# Nanobody substitutions against a PilZ domain from Methylobacteriaceae

The surface this nanobody covered was a patch of β-strands and neighbouring loops on a PilZ domain-containing protein from Methylobacteriaceae, where nonpolar side chains lay among polar and charged ones. Nothing here was measured: the structures were computed, and every effect on binding came from how a predictive model rated the interface.

Target (possibly one domain of the protein): MADWREAVSRGDRPARTPSPKRFRVMQQGRIVLGPEHLLPCIVRDLSPRGASLRLPRPTALPERFDLVIAGHELRTVAVQLRWQRADFAGVTFLPRD

Starting nanobody: QVQLQESGGGLVQPGGSLRLSCAASGSISRFLYMGWYRQPPGKQREWVATIFTDGSAVYADSVKGRFAISRDNAKNTVYLQMNDLKPEDTAVYYCNANDGRRDSWGQGTQVTVSS

Predicted structure:
């Protein structure tokens, strides 16, 4: 699946921008819970504002954490947990520092 | 600032193998992940493989099953074992490390796969 940034950039933006599109990407990810405590996940979809994740099992997540996304390149983004339901979670991206 | 030094590149025939090494000037346990990128001639840099602090790894589809990334924390070194090499693997290979905030990069080592 292509990187959401590449998919978003190929579309022309109208003068009145609609809500950011979410792109189904199904990319590998890692939830950073500690220096040597990573939880693998699948990044199911991406938008400029956030992502939805699938965990290997229901796992309580902290309110904020780092997420590593393996797309066309590896990226680390800080995220805010917005919702969690069974083995799925939704996050929004935070600015670093 | 941690410095990264790649080695092990060279000229190899198709089907051959090479092992790249990336030695860090300091402890690699401080990095969230380390890995390899490559830049083929006339193309943009592309991700190859990454190993995380917990020892798990992820690979680009183009190298899955042929390349294996590993690390030795005692030697502060990450390795890329490249098997069944193909002409399209020809590139400058760069070591990368990220501490969760900032990337560090090596200067690259040339791998040439030529019949």
């Amino acid at each position: 699946m292509a990187d959401w940034r590449e998919a978003v950039s190929r579309g022309d933006r109208p003068a009145r921008t609609p809500s950011p599109k979410r792109f189904r990407v199904m990319q590998q990810g890692r939830i950073v819970l500690g220096p040597e405590h990573l939880l693998p996940c699948i990044v199911r979809d991406l938008s400029p504002r956030g992502a939805s994740l699938r965990l290997p099992r229901p796992t309580a997540l902290p309110e904020r954490f780092d997420l590593v996304i393996a797309g066309h390149e590896l990226r680390t983004v800080a995220v805010q947990l917005r919702w969690q339901r069974a083995d799925f979670a939704g996050v929004t991206f935070l600015p670093r520092d | 600032q941690v410095q990264l030094q790649e080695s092990g590149g060279g000229l190899v025939q198709p089907g051959g193998s090479l092992r790249l090494s990336c030695a860090a000037s300091g402890s690699i346990s401080r990095f969230l992940y380390m890995g390899w990128y490559r830049q083929p001639p006339g193309k943009q840099r592309e991700w190859v493989a990454t190993i995380f602090t917990d020892g798990s790894a992820v690979y680009a589809d183009s190298v899955k099953g042929r390349f294996a990334i590993s690390r030795d924390n005692a030697k502060n070194t990450v390795y890329l074992q490249m098997n069944d090499l193909k002409p399209e693997d020809t590139a400058v290979y760069y070591c990368n490390a990220n501490d969760g905030r900032r990337d560090s990069w090596g200067q690259g080592t040339q791998v040439t796969v030529s019949s």

Numbering runs sequentially along each chain, without an antibody scheme. All substitutions were in the nanobody, and each variant was built on and compared with the current lead, initially the starting design.

## F52L

F52, in CDR2, lay against target residues R30, L38, V68 and L74. With leucine there, predicted affinity was far lower. The model could not place the variant reliably, so its contacts are unknown, but leucine probably could not cover this broad, mostly nonpolar patch as a flat ring did.

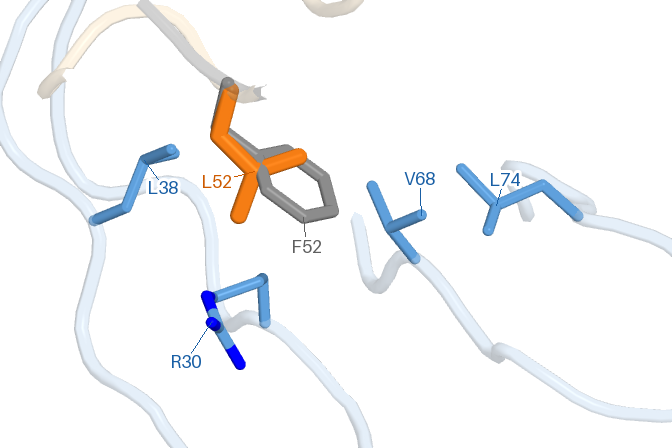
F52L overlaid on the earlier design's pose near R30, L38, V68 and L74, with the old side chain gray, the new one orange and target residues blue. Dashes in these pictures mark polar contacts in a single prediction; the description keeps to bonds found in a majority of the models.

## V58D

V58, also in CDR2, rested against the target's Q28. Aspartate was predicted to be severely damaging, and no trustworthy binding mode emerged. A likely reason is that partly burying a carboxylate means stripping away its water, a cost that valine largely avoids.

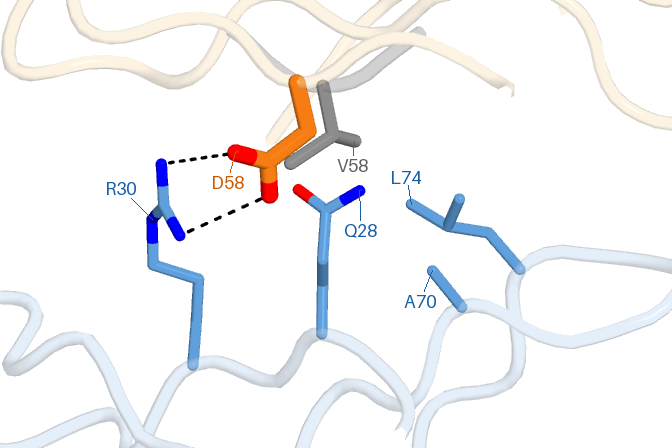
V58D with target residues Q28, R30, A70 and L74.

## F52W

This variant put a larger ring in place of F52, the residue spanning target R30, L38, V68 and L74. The substitution was expected to hurt badly. The complex could not be modelled with confidence, but since leucine had also fared poorly, the site seemed to need phenylalanine's particular size and shape.

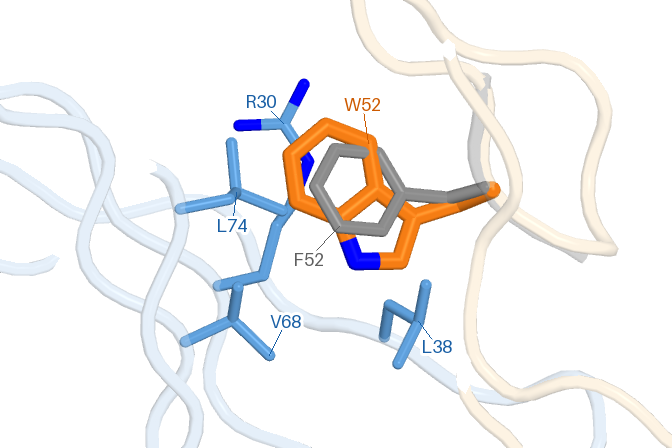
F52W superimposed on the earlier design's pose, beside target R30, L38, V68 and L74.

## L32S

L32, in CDR1, made a nonpolar contact with the target's V32. Predicted affinity was lower with serine. S32 only grazed target P35 and L38, and the nanobody's D54 lost its contact with L38. The small polar side chain probably left a hydrophobic spot uncovered.

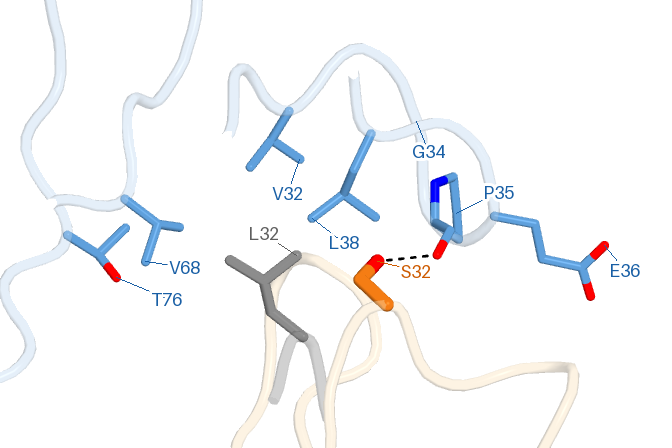
L32S with nearby target residues, including V32, P35 and L38.

## T53I

T53, in CDR2, formed a hydrogen bond to the backbone of target P35. Isoleucine was predicted to be advantageous, and this variant became the current lead. I53 gave up the hydrogen bond and settled against target E36 and L38. Nonpolar contact was apparently worth more here, perhaps because water could readily replace the threonine hydroxyl.

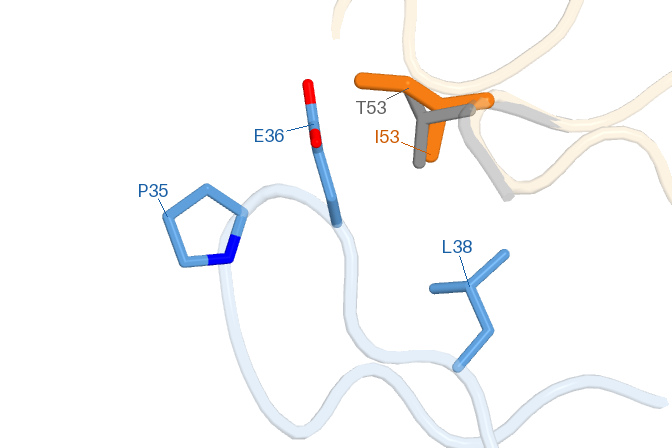
T53I beside target P35, E36 and L38.

## S56F

S56, further along CDR2, was hydrogen-bonded to the target's R30. With phenylalanine, predicted affinity was much lower, and the model found no convincing placement. The loss of the hydroxyl, crowding by the ring or both could have been responsible.

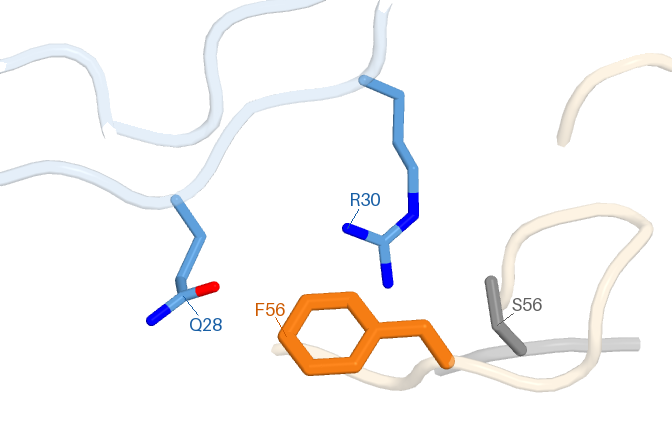
S56F near target Q28 and R30.

## V58I

Here V58, which leaned on target Q28, was lengthened by one carbon. The change was expected to help and was carried forward alongside T53I. I58 touched the same Q28, so no new partner explained the gain; the larger nonpolar side chain may simply have fitted more snugly.

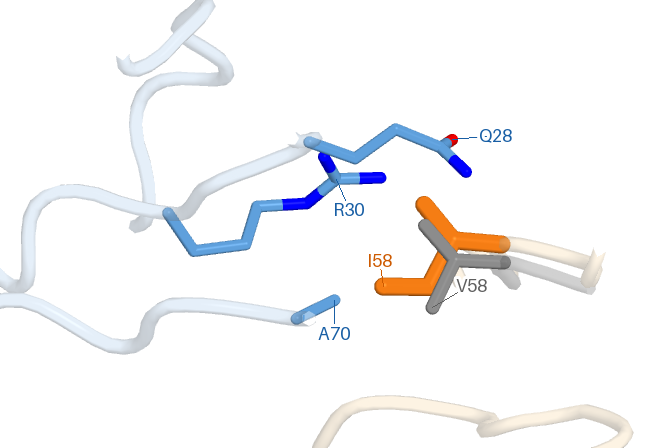
V58I with target Q28, R30 and A70.

## I58S

The new I58, lying against target Q28, was exchanged for serine. Predicted affinity was lower. S58 formed hydrogen bonds to target Q28 and R30, and the backbone of nanobody A57 gained one to R30. These apparently did not repay the lost nonpolar bulk, a useful reminder that an interface hydrogen bond usually replaces one already made with water.

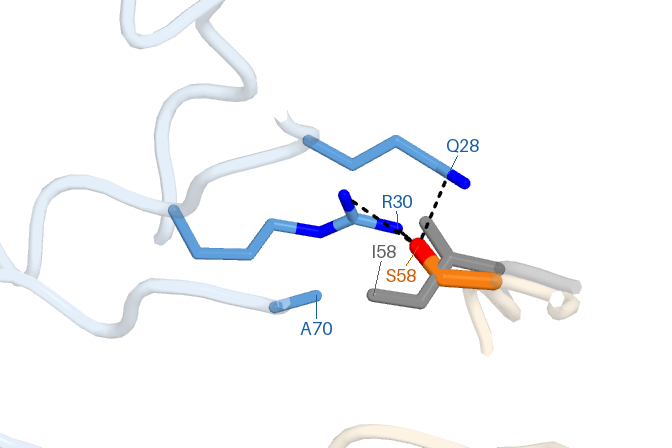
I58S with target Q28, R30 and A70.

## I53V

I53 contacted the target's E36 and L38. Shortening it to valine was predicted to be tolerated, with no clear gain, so the current lead kept isoleucine. V53 still touched E36 but no longer reached L38. A compact nonpolar side chain seemed to be enough, even without that contact.

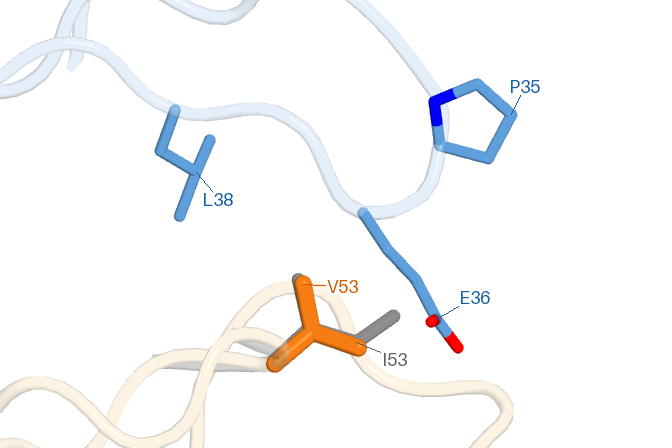
I53V beside target P35, E36 and L38.

## T50R

T50, at the start of CDR2, sat against target L74. Arginine was predicted to be highly damaging and left the binding mode uncertain. Its long, charged side chain was probably hard to accommodate beside a leucine within the interface.

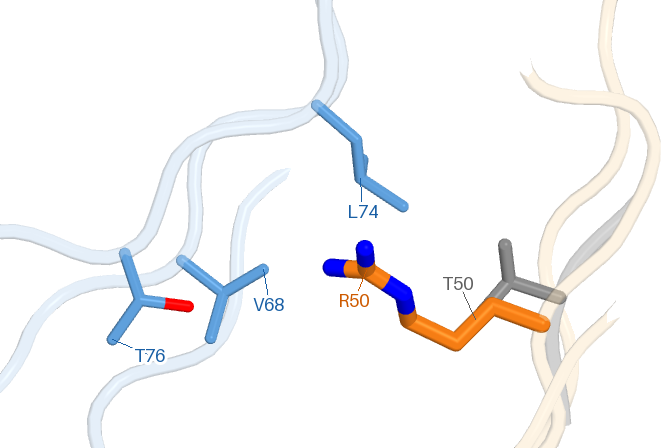
T50R near target V68, L74 and T76.

## T50Q

The same T50, next to target L74, was replaced by glutamine. Predicted affinity was higher, and T50Q joined T53I and V58I in the current lead.

Q50 kept the L74 contact, and the gains appeared elsewhere. The nanobody's framework residue W47 formed a hydrogen bond to the backbone of target G71 and met E73, while its I58 now reached L74. Glutamine, neutral and shorter than arginine, may have let these neighbours sit more closely against the target.

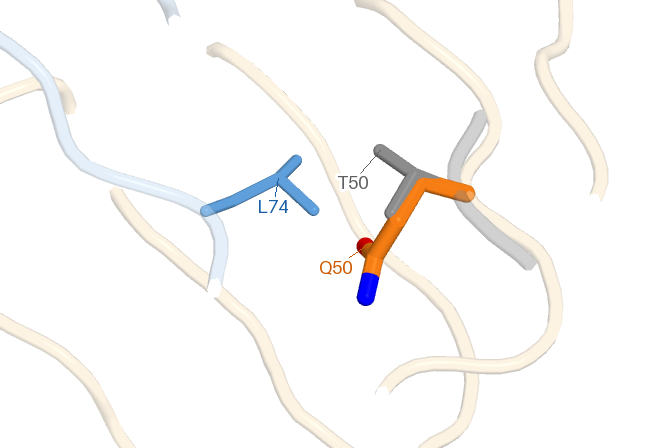
T50Q next to target L74.

## Y59F

Y59, in CDR2, used its backbone to form a hydrogen bond with target Q28. Predicted affinity was essentially unchanged with phenylalanine, and the substitution was not kept. F59 made the same bond, as one would expect of an interaction that did not involve the tyrosine hydroxyl.

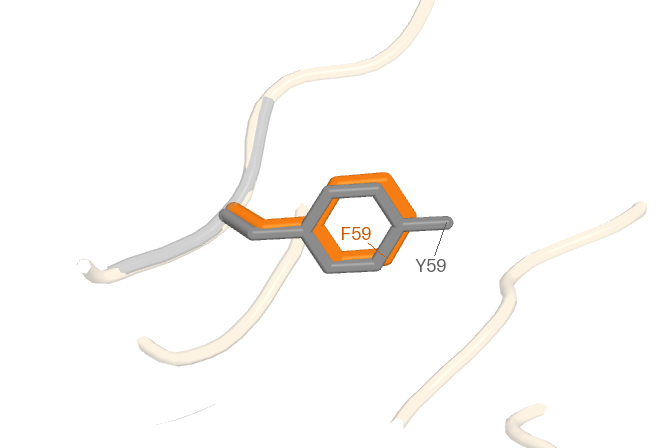
Y59F, with no target residue close enough to be drawn.

## F52L with Q50, I53 and I58 in place

In the current lead, F52 contacted target R30, L38 and V68. Leucine was expected to hurt greatly in this background too. L52 retained only the R30 contact, and the losses spread: nanobody L32 parted from target L38, I53 parted from E36, and the backbone of nanobody R45 lost its hydrogen bond to target H72. This suggested that the ring also helped position the rest of the interface.

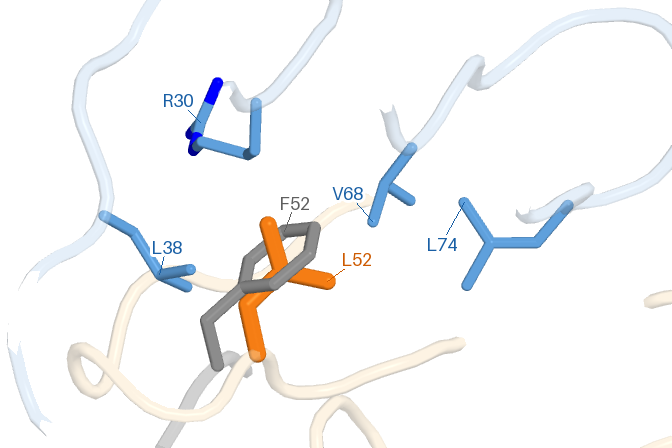
F52L with target R30, L38, V68 and L74.

## D54E

D54, in CDR2, lay against the target's L38. Glutamate was predicted to be tolerated but offered no advantage, so aspartate stayed. E54 kept both the negative charge and the L38 contact, and there was apparently room for the extra methylene.

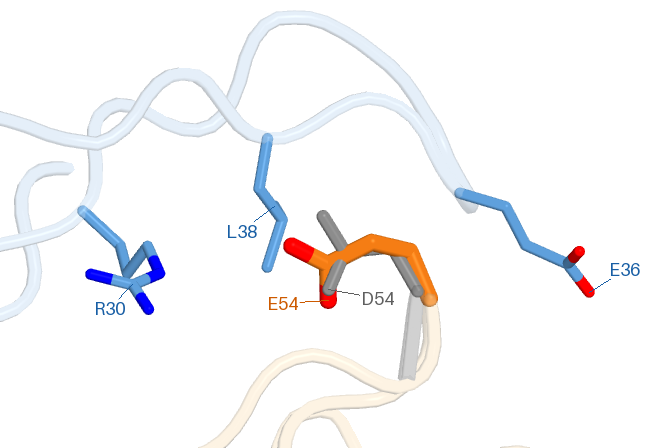
D54E near target R30, E36 and L38.

## I53Y

Tyrosine took the place of I53, which touched target E36 and L38. Predicted affinity was lower. Y53 contacted P35 as well as both of those residues and formed a hydrogen bond to the backbone of target G34. Elsewhere, nanobody L32 traded target L38 for V68, and W47 met target H72. The added contacts did not explain the decline, though the bulky ring may have disturbed a fit that isoleucine and valine allowed.

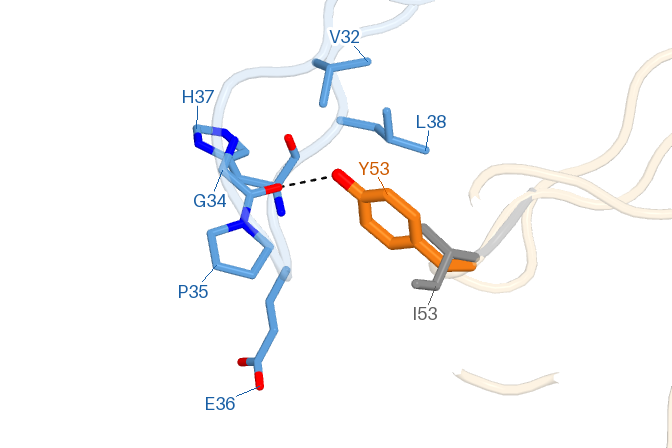
I53Y among target residues including G34, P35, E36 and L38.

## A57M

A57, in CDR2, only brushed the target's R30. Methionine was expected to make little difference and was not carried forward. M57 was just as marginal a neighbour of R30, although nanobody W47 gained a contact with target H72. The side chain probably pointed away from the interface.

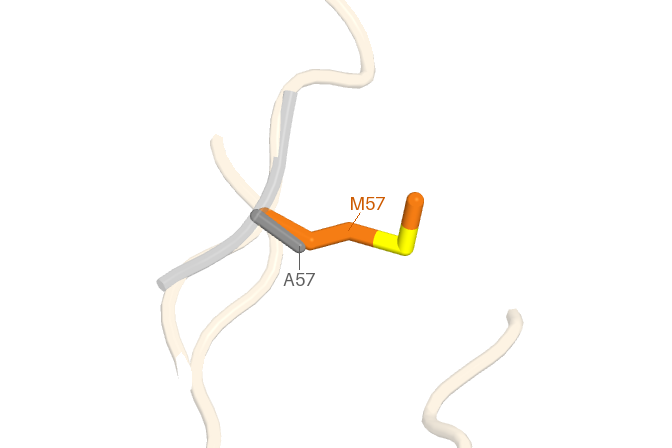
A57M, with no target residue near enough to be shown.

## I53V with Q50 in place

Valine was tried again for I53, still against target E36 and L38, in a lead that now included Q50. Predicted affinity stayed about level, and isoleucine was retained. As before, V53 contacted E36 alone, which supported the idea that either branched nonpolar residue would serve.

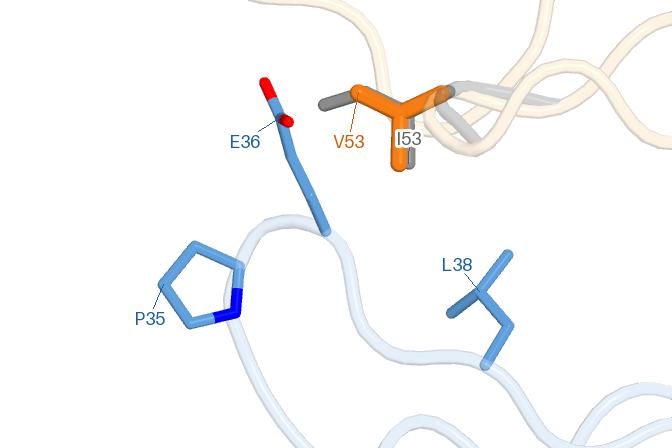
I53V with target P35, E36 and L38.

## D54S

This variant replaced D54 and its contact with target L38 by a smaller, neutral serine. It was predicted to be very damaging. S54 made only glancing contact with target E36 and L38, and nanobody I53 lost L38. A new hydrogen bond from the backbone of G100, in CDR3, to target R96 did not compensate. Since glutamate had been tolerated, the position probably needed more bulk than serine, a negative charge or both.

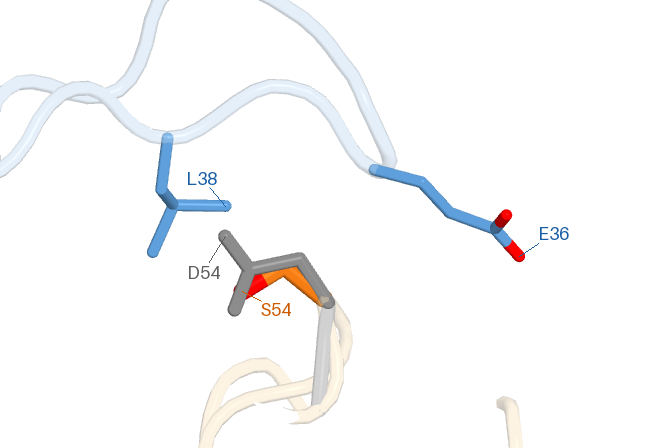
D54S beside target E36 and L38.

## F52W with Q50, I53 and I58 in place

Tryptophan was also retried for F52, which rested on target R30, L38 and V68. Predicted affinity was far lower, and once more the model gave no dependable arrangement of the complex. The surrounding substitutions had apparently not made room for the larger ring.

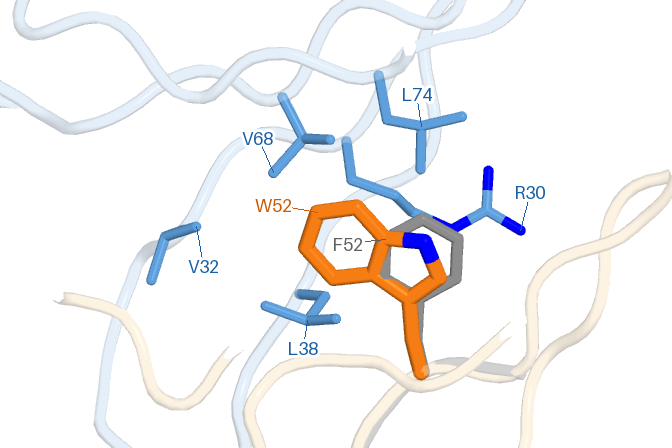
F52W overlaid on the earlier design's pose, with target R30, V32, L38, V68 and L74.

## The final design

The best design overall was T50Q/T53I/V58I, with all three substitutions in CDR2. Its predicted affinity was far higher than that of the starting nanobody, and its interface was modelled with confidence.

Final nanobody: QVQLQESGGGLVQPGGSLRLSCAASGSISRFLYMGWYRQPPGKQREWVAQIFIDGSAIYADSVKGRFAISRDNAKNTVYLQMNDLKPEDTAVYYCNANDGRRDSWGQGTQVTVSS

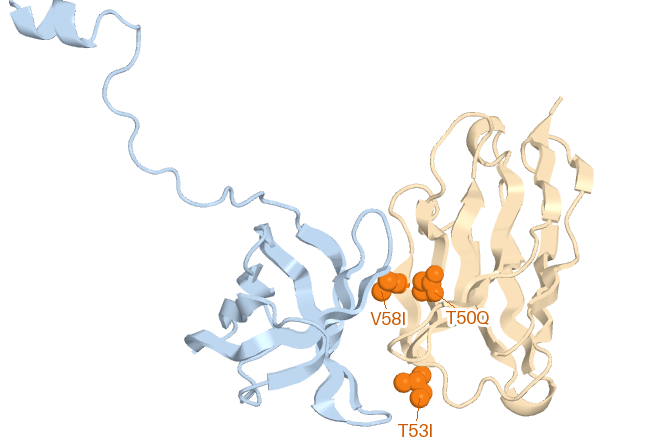
The whole final complex, with the target pale blue, the nanobody pale orange and the side chains that differ from the start as orange spheres.

## What this target wants from a binder

The predictions favored close coverage of the target's nonpolar patch of V32, L38, V68 and L74. Nanobody F52 was central, and neither leucine nor tryptophan could replace it in either background. Around it, the model preferred leucine to serine at 32, isoleucine or valine at 53, and isoleucine at 58, against target Q28 and L74. Beside L74, it favored neutral glutamine at 50.

Polar side chains were favored at 54, where aspartate or glutamate served, and at 56, where serine bonded to target R30. Positions 57 and 59 tolerated the one substitution each received. The nanobody's Y33, Y37 and W47 also lay against target L74, its R45 backbone bonded to H72, and its R101 formed a salt bridge with D97, but these positions were never varied.

Beyond leaving F52 alone, the predictions argued for avoiding arginine at 50, large rings at 53 and 56, aspartate at 58, and serine at 32, 54 and 58. Where nonpolar side chains already fitted, as at 53 and 58, they favored keeping that fit over adding hydrogen bonds.